# Nanobody substitutions against a bacterial ADP-ribosyl-(dinitrogen reductase) hydrolase

The target is a bacterial ADP-ribosyl-(dinitrogen reductase) hydrolase.

Target sequence: MAVYISPAVKKKIEEKHCLTLDEVYEAISGRLAGFLEDIREQHKSDPPTLWFIGSTDFGKLVKIAFIFKDGTMIIRTAYEANHRELAIYKKYA

Starting nanobody, numbered sequentially along the chain: QVQLQESGGGLVQAGGSLRLSCTTSGRTDDILALSWFRQAPGEEREFVGAIQYSSGSTYYADSVKGRFTISRDNAKNTFYLQMNSLKTEDTAVYYCAALVLERRGRSLRSRRYWGQGTQVTVSS

Predicted structure:
């Protein structure tokens, strides 16, 4: 599966969310379980936005939101997961 | 602390099957996921598959989908990797791993614990 991160998304992840791209790739490789669909109305899309939580090499838990298009995971955002997001992920994913 | 021990490795002919076991012990309350990795000589360690601890959901690397299955026996604190239709490319040291949530800290943190590995050799 190919992964694509646009320059704009890279800048947001690094500057707003204070993650490195290495941490994002580590979290993709460290995915904890399956994907969940983001069904919130402001995030509805076609194709749907999916998300998961992964662990980086140093143990940071990162939420990654993406769309799947033509065999490519197109990253929409990534940031440190909070306790509520982890609880939802553990329950439903 | 979580301890992991693999077993079941060995020599098998291509097209054959093998079942690996990983027994977990110690403090298991905070395990998030159990997974299998493998490493062939001269290569980086490669993800094989995982099972989420609470839900039992599984997922696999593309290279093993449809051939490998992860299952779990909670009563024995053991999870398994069933490997079918083995290829010579599956030859590697297989490691089980547990991803454990840290008990304290400002942010969510986790730590991965590794077994010692078990050799799987697939001959043609």
């Amino acid at each position: 599966m190919a992964v694509y991160i646009s320059p704009a998304v890279k800048k947001k992840i690094e500057e707003k969310h204070c993650l490195t791209l290495d941490e994002v790739y580590e979290a993709i490789s460290g995915r904890l379980a399956g994907f969940l669909e983001d069904i919130r109305e402001q995030h509805k899309s076609d194709p749907p936005t999916l998300w998961f939580i992964g662990s980086t090499d140093f143990g940071k838990l990162v939420k990654i939101a993406f769309i799947f298009k033509d065999g490519t995971m197109i990253i929409r955002t990534a940031y440190e997961a909070n306790h509520r997001e982890l609880a939802i992920y553990k329950k439903y994913a | 602390q979580v301890q992991l021990q693999e077993s079941g490795g060995g020599l098998v002919q291509a097209g054959g099957s093998l079942r690996l076991s990983c027994t977990t012990s110690g403090r298991t309350d905070d395990i998030l996921a159990l997974s299998w990795f493998r490493q062939a000589p001269g290569e980086e360690r490669e993800f094989v598959g995982a099972i989420q601890y609470s839900s039992g959901s599984t997922y696999y690397a593309d290279s093993v989908k449809g051939r490998f299955t992860i299952s779990r026996d909670n009563a024995k604190n053991t999870f398994y990797l069933q490997m079918n239709s083995l290829k010579t490319e599956d030859t590697a040291v297989y490691y089980c791993a547990a991803l454990v949530l840290e008990r304290r800290g400002r942010s969510l943190r986790s730590r991965r614990y590794w077994g010692q590995g078990t050799q799987v050799t697939v001959s043609s």

All structures and changes in binding described here are computed, not measured.

## Trial 1

The binder takes isoleucine in place of Leu101 in CDR3. The starting design has no reliable pose, so its contacts are unknown. It seems from the prediction that this substitution is unfavorable to binding. The variant also lacks a reliable pose, leaving the loss unexplained.

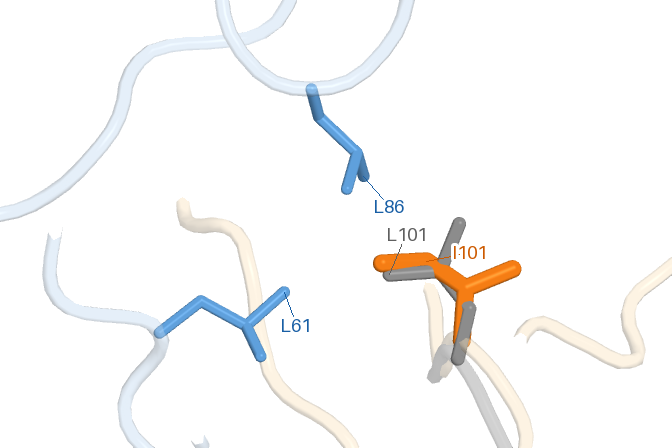
Isoleucine (orange) in place of binder Leu101 (gray), with target Leu61 and Leu86 (blue). These views use one predicted model apiece and draw its polar contacts as dashes; the discussion ignores those that don't recur across predictions.

## Trial 2

CDR2 takes lysine in place of Gln52 and leucine in place of Tyr59, neither with known contacts. If we introduce both, we can expect looser binding. The pair adds a charge and removes an aromatic ring, but no dependable pose shows which matters.

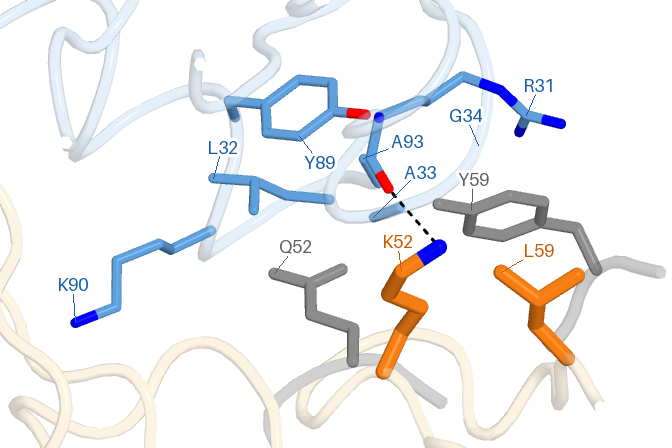
Lysine and leucine in place of binder Gln52 and Tyr59, with target Arg31, Ala33, Tyr89 and Lys90.

## Trial 3

CDR3 takes phenylalanine in place of Leu108 and threonine in place of Ser110, whose partners are unknown. The pair is a predicted loss for binding. Both side chains grow, and the binder's placement stays uncertain.

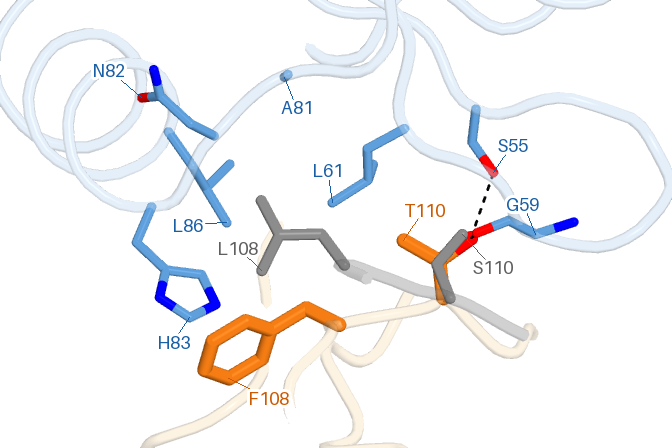
Phenylalanine and threonine in place of binder Leu108 and Ser110, with target Ser55, Leu61, His83 and Leu86.

## Trial 4

The same positions take isoleucine in place of Leu108 and asparagine in place of Ser110. Computationally, this variant binds unfavorably compared with the running best, still the starting design. Each position keeps its nonpolar or polar character, and no trustworthy contacts explain the result.

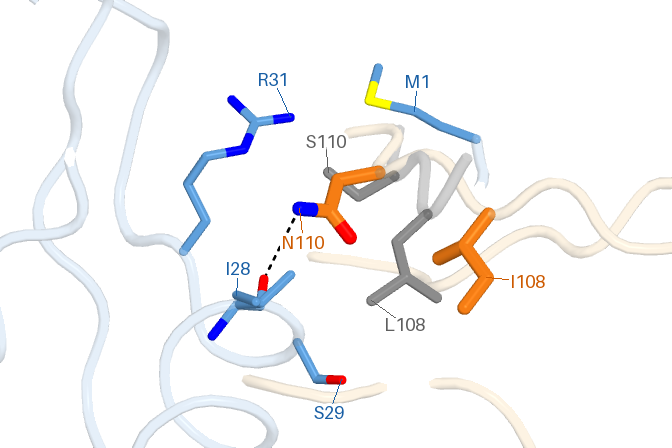
Isoleucine and asparagine in place of binder Leu108 and Ser110, with the old binder laid onto the new pose by target Met1, Ile28, Ser29 and Arg31.

## Trial 5

The binder takes tyrosine in place of Gln52 and serine in place of Leu108, again without known contacts. In the running best, the pair seems unfavorable to predicted binding. No firm pose emerges, and the added ring cannot be judged apart from the lost leucine.

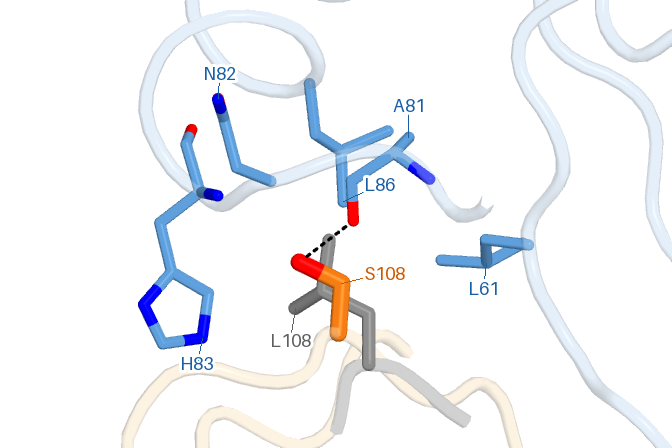
Serine in place of binder Leu108, with target Leu61, Ala81, Asn82, His83 and Leu86.

## Trial 6

CDR2 takes aspartate in place of Ser54, and CDR3 asparagine in place of Arg112. Neither old residue has established partners. If we introduce these, the prediction is looser binding. Both make the binder more negative, but an uncertain pose cannot show whether charge is responsible.

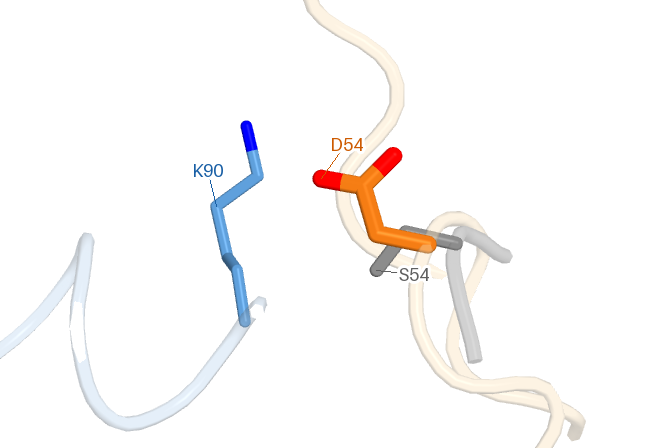
Aspartate in place of binder Ser54, with target Lys90.

## Trial 7

CDR1 takes leucine in place of Ala33, and CDR3 valine in place of Ser110, both without known contacts. Together they are a computed loss for binding. The added hydrophobic bulk does not settle the pose, and the starting design remains the running best.

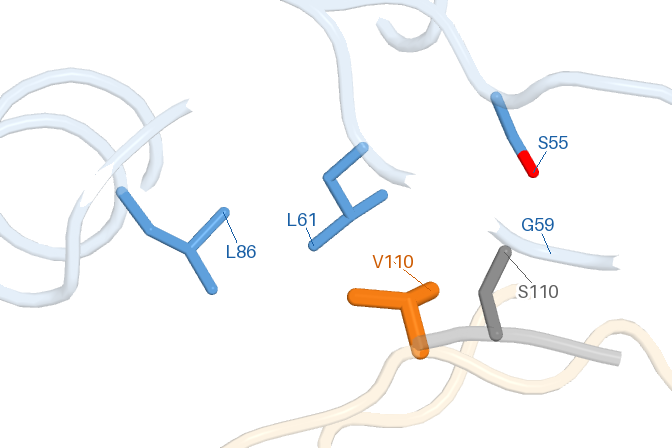
Valine in place of binder Ser110, with target Ser55, Gly59, Leu61 and Leu86.

## Trial 8

The binder takes glutamine in place of Ala33, whose contacts are unknown. Computationally, it binds far more favorably than the running best, and the substitution is carried forward.

A reliable pose now appears. Binder Gln33 hydrogen-bonds to the backbone of target Arg31 and Leu32 and rests against that leucine. Its amide probably anchors CDR1 through bonds that the side chains of alanine and leucine cannot make.

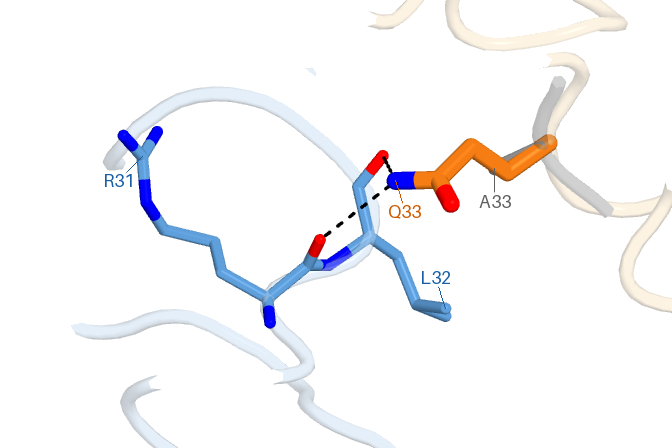
Glutamine in place of binder Ala33, with target Arg31 and Leu32.

## Trial 9

The binder takes aspartate in place of Leu101 and glutamine in place of Ser110. Leu101 lies against target Leu86, in a helix. Ser110 meets the target's strands, hydrogen-bonding to Ser55 and the Gly59 backbone and touching Leu61.

It seems that this pair, placed in the running best, is strongly unfavorable to modelled binding. The pose becomes uncertain. A charge beside a leucine, crowding at the strands, or both could be responsible.

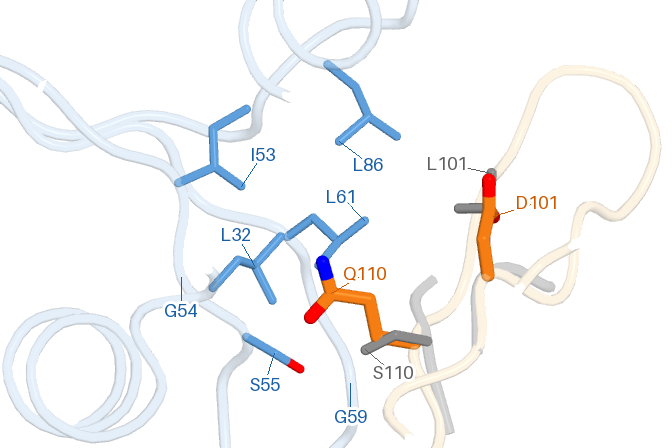
Aspartate and glutamine in place of binder Leu101 and Ser110, laid onto the earlier pose by target Ser55, Gly59, Leu61 and Leu86.

## Trial 10

CDR1 takes phenylalanine in place of Leu32, and CDR3 valine in place of Leu99. Binder Leu32 touches target Leu32, Leu61, Leu86 and Lys90, while binder Leu99 touches target Leu32 and Ser55. If we introduce both, predicted binding holds about steady, and neither is kept.

The phenylalanine meets target Leu32, Tyr89 and Lys90, and the valine retains only target Leu32. Elsewhere, binder Tyr59 and Leu101 gain contacts while Gln33, Ser57 and Leu108 lose some. These shifts may roughly cancel.

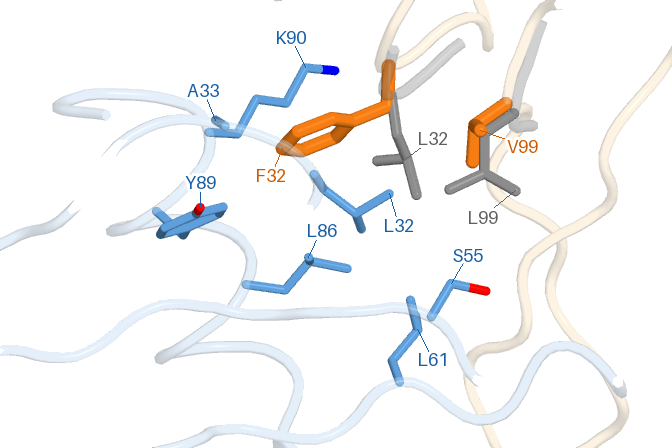
Phenylalanine and valine in place of binder Leu32 and Leu99, with target Leu32, Ser55, Leu61, Tyr89 and Lys90.

## Trial 11

The binder takes histidine in place of Leu108, which nestles among target Leu61, Ala81, Asn82, His83 and Leu86. This substitution is a large predicted loss for binding. No dependable pose remains. A polar ring probably suits this leucine-lined patch poorly. Shape may matter too, since phenylalanine and isoleucine also lost here, though in paired substitutions.

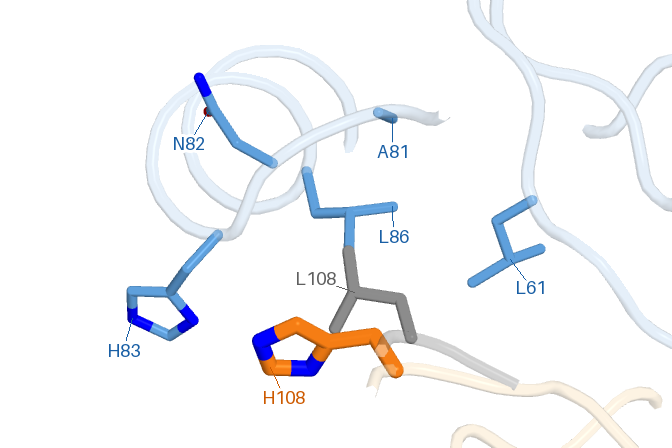
Histidine in place of binder Leu108, with target Leu61, Ala81, Asn82, His83 and Leu86.

## Trial 12

The binder takes leucine in place of Tyr59 and lysine in place of Ser110. Tyr59 lies against target Arg31 and Ala33 and hydrogen-bonds to the arginine's backbone, while Ser110 bonds to target Ser55 and Gly59.

Computationally, the variant binds far less favorably than the running best. Its placement is unreliable. Leucine lacks tyrosine's hydroxyl, and lysine may be too long for serine's site, so either could contribute.

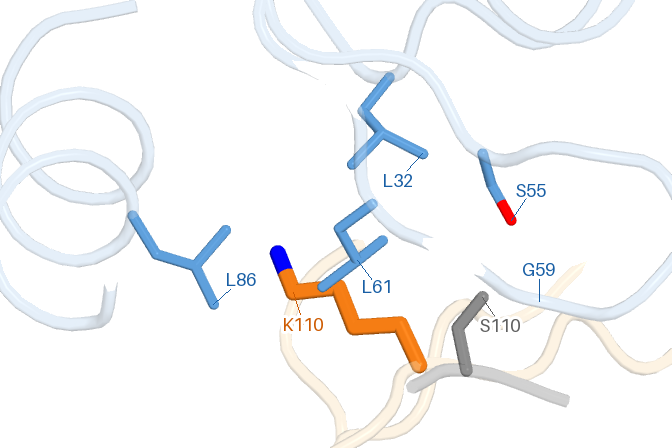
Lysine in place of binder Ser110, with target Ser55, Gly59 and Leu61.

## Trial 13

CDR3 takes isoleucine in place of Leu99 and aspartate in place of Arg106. Leu99 contacts target Leu32 and Ser55, and Arg106 only grazes target His83. It seems from the prediction that the pair is favorable to binding, and both join the running best.

The new residues keep the same partners, so contacts do not explain the gain. A snugger fit at position 99 or the charge reversal at 106 might help, but neither is tested alone.

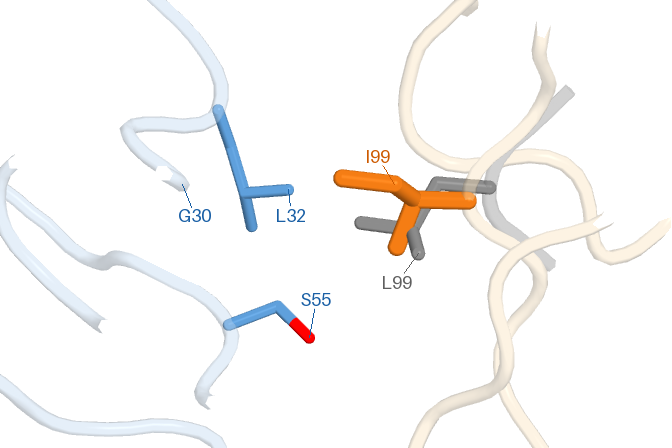
Isoleucine in place of binder Leu99, with target Gly30, Leu32 and Ser55.

## Trial 14

The binder takes glutamine in place of Leu32, which now touches target Leu32, Leu61 and Lys90. If we introduce it, we can expect much looser binding. The pose is no longer dependable. A polar amide likely fares badly against the target's leucines, whereas nonpolar phenylalanine was tolerated in trial 10.

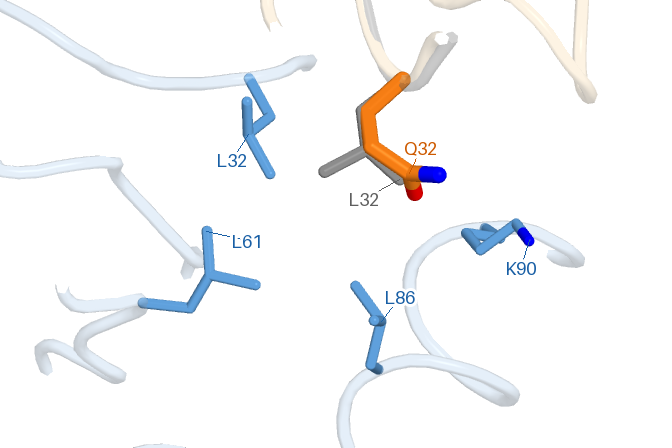
Glutamine in place of binder Leu32, laid onto the earlier pose by target Leu32, Leu61, Leu86 and Lys90.

## Trial 15

CDR3 takes proline in place of Leu101 and leucine in place of Arg109. Leu101 touches target Leu86, while Arg109 lies along target Lys60 and forms a salt bridge with target Glu80.

The pair is a heavy computed loss for binding. No firm pose survives. Proline may distort the loop, and leucine cannot form the salt bridge, but their effects are not separated.

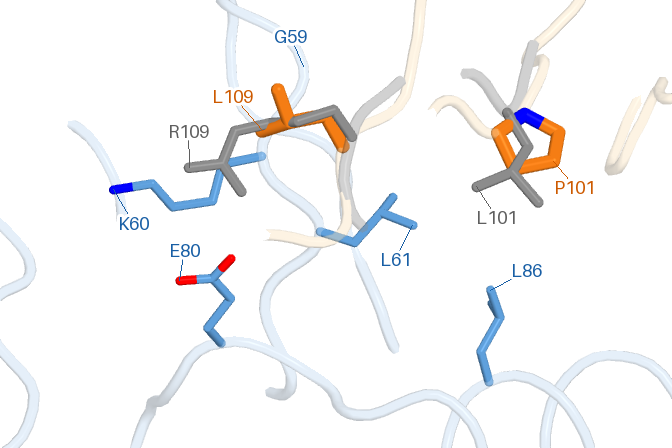
Proline and leucine in place of binder Leu101 and Arg109, with target Lys60, Glu80 and Leu86.

## Trial 16

The binder takes aspartate in place of Ser55 in CDR2 and valine in place of Ser110. Binder Ser55 just brushes target Lys90 and Ala93, while Ser110 hydrogen-bonds to target Ser55 and Gly59.

Computationally, this variant binds very unfavorably compared with the running best. Its pose is unresolved. Valine's lack of a hydroxyl is a plausible cause, though the new charge may share responsibility.

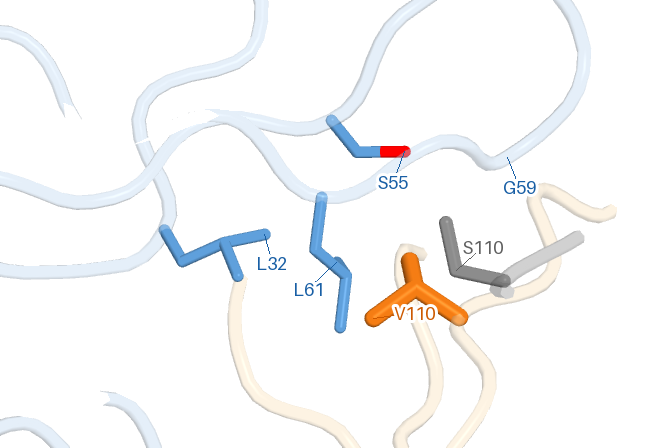
Valine in place of binder Ser110, with target Leu32, Ser55, Gly59 and Leu61.

## Trial 17

The binder takes phenylalanine in place of Gln52, which touches target Ala33 and Lys90 and hydrogen-bonds to the backbone of target Tyr89 and Lys90. In the running best, this substitution seems highly favorable to predicted binding, and it is kept.

The ring gives up those hydrogen bonds and sits against target Leu32, Ala33, Tyr89, Lys90 and Ala93. Binder Ser54 gains packing against target Lys90 as binder Leu32 loses it. Broader nonpolar contact probably outweighs the lost bonds. The similar tyrosine appeared in a losing variant in trial 5, but that binder lacked both Gln33 and Leu108.

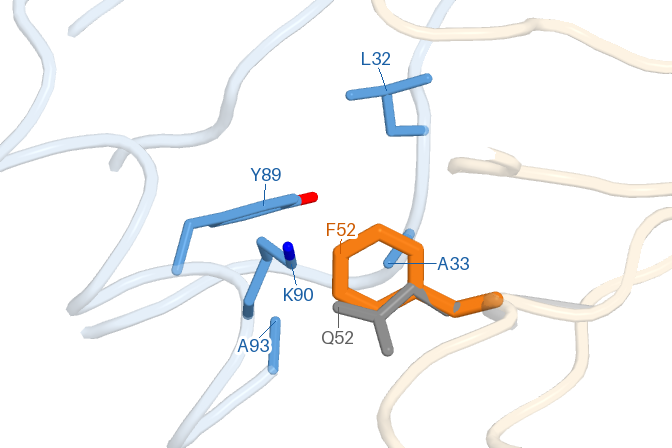
Phenylalanine in place of binder Gln52, with target Leu32, Ala33, Tyr89, Lys90 and Ala93.

## Trial 18

The binder takes arginine in place of Ser110, which still bonds to target Ser55 and Gly59 and touches target Leu61. If we introduce it, the prediction is far looser binding.

The binder adopts a different pose, with the arginine contacting target Glu37, Ile39 and Tyr92. The original site probably has no room for a long, charged side chain.

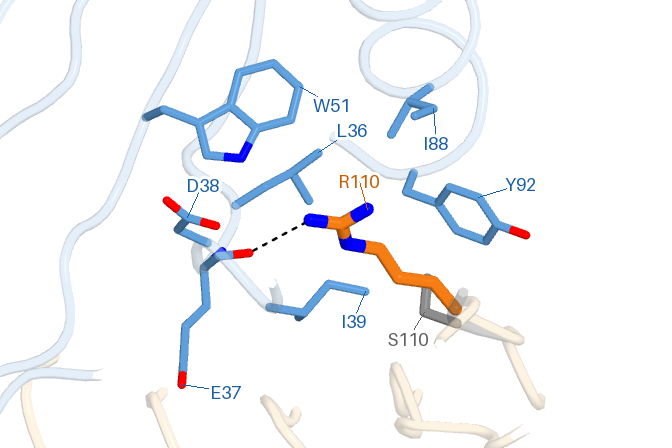
Arginine in place of binder Ser110, with the old binder laid onto the new pose by target Glu37, Ile39 and Tyr92.

## Trial 19

The binder takes lysine in place of Arg109, the partner of target Lys60 and Glu80. This substitution is predicted to be roughly binding-neutral and is not kept. Lysine only skims target Gly59 and Lys60 and makes no salt bridge, suggesting that the bridge contributes little.

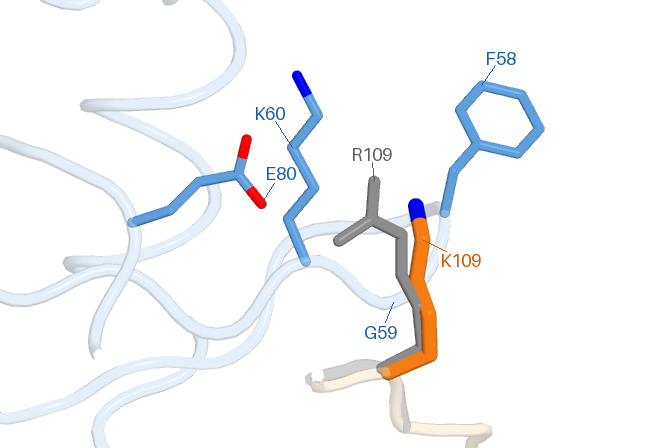
Lysine in place of binder Arg109, with target Phe58, Gly59, Lys60 and Glu80.

## The final design

The overall best comes from trial 17. It carries glutamine in place of Ala33, phenylalanine in place of Gln52, isoleucine in place of Leu99 and aspartate in place of Arg106. Its interface is modelled with confidence, and its predicted binding is far better than the starting design's.

Final sequence: QVQLQESGGGLVQAGGSLRLSCTTSGRTDDILQLSWFRQAPGEEREFVGAIFYSSGSTYYADSVKGRFTISRDNAKNTFYLQMNSLKTEDTAVYYCAAIVLERRGDSLRSRRYWGQGTQVTVSS

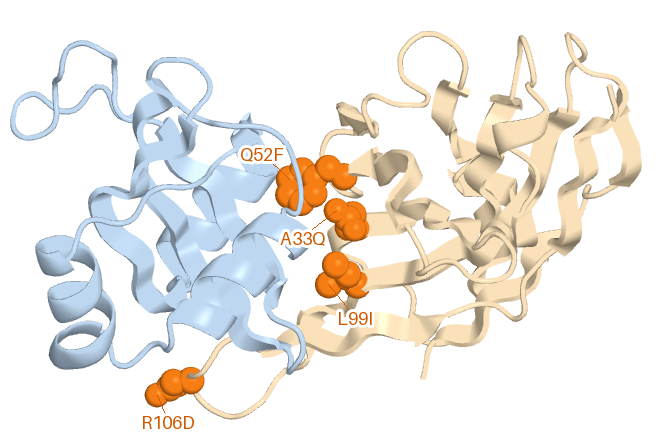
The final complex, with the target pale blue, the binder pale orange and the substituted side chains as orange spheres.

## What this target wants from a binder

The predictions favor nonpolar packing around target Leu32, Leu61, Leu86 and Tyr89, held in place by hydrogen bonds to the target's backbone. The largest gains come from glutamine at binder position 33, which reaches that backbone, and phenylalanine at 52, which spans a target loop and helix.

They also favor hydrophobic side chains at binder positions 32, 99, 101 and 108, and a small hydrogen-bonding serine at 110. Binder Ser54, Ser57 and Tyr59 add further bonds to the target's backbone. Ile99 and Asp106 are favored as a pair, and position 109 accepts arginine or lysine.

The clearest things to avoid are polar replacements for binder Leu32 or Leu108 and a long side chain at 110, where every variant lacking serine is predicted to bind worse. Replacing binder Tyr59 or Leu101 also looks risky, though the large losses there come only from paired substitutions.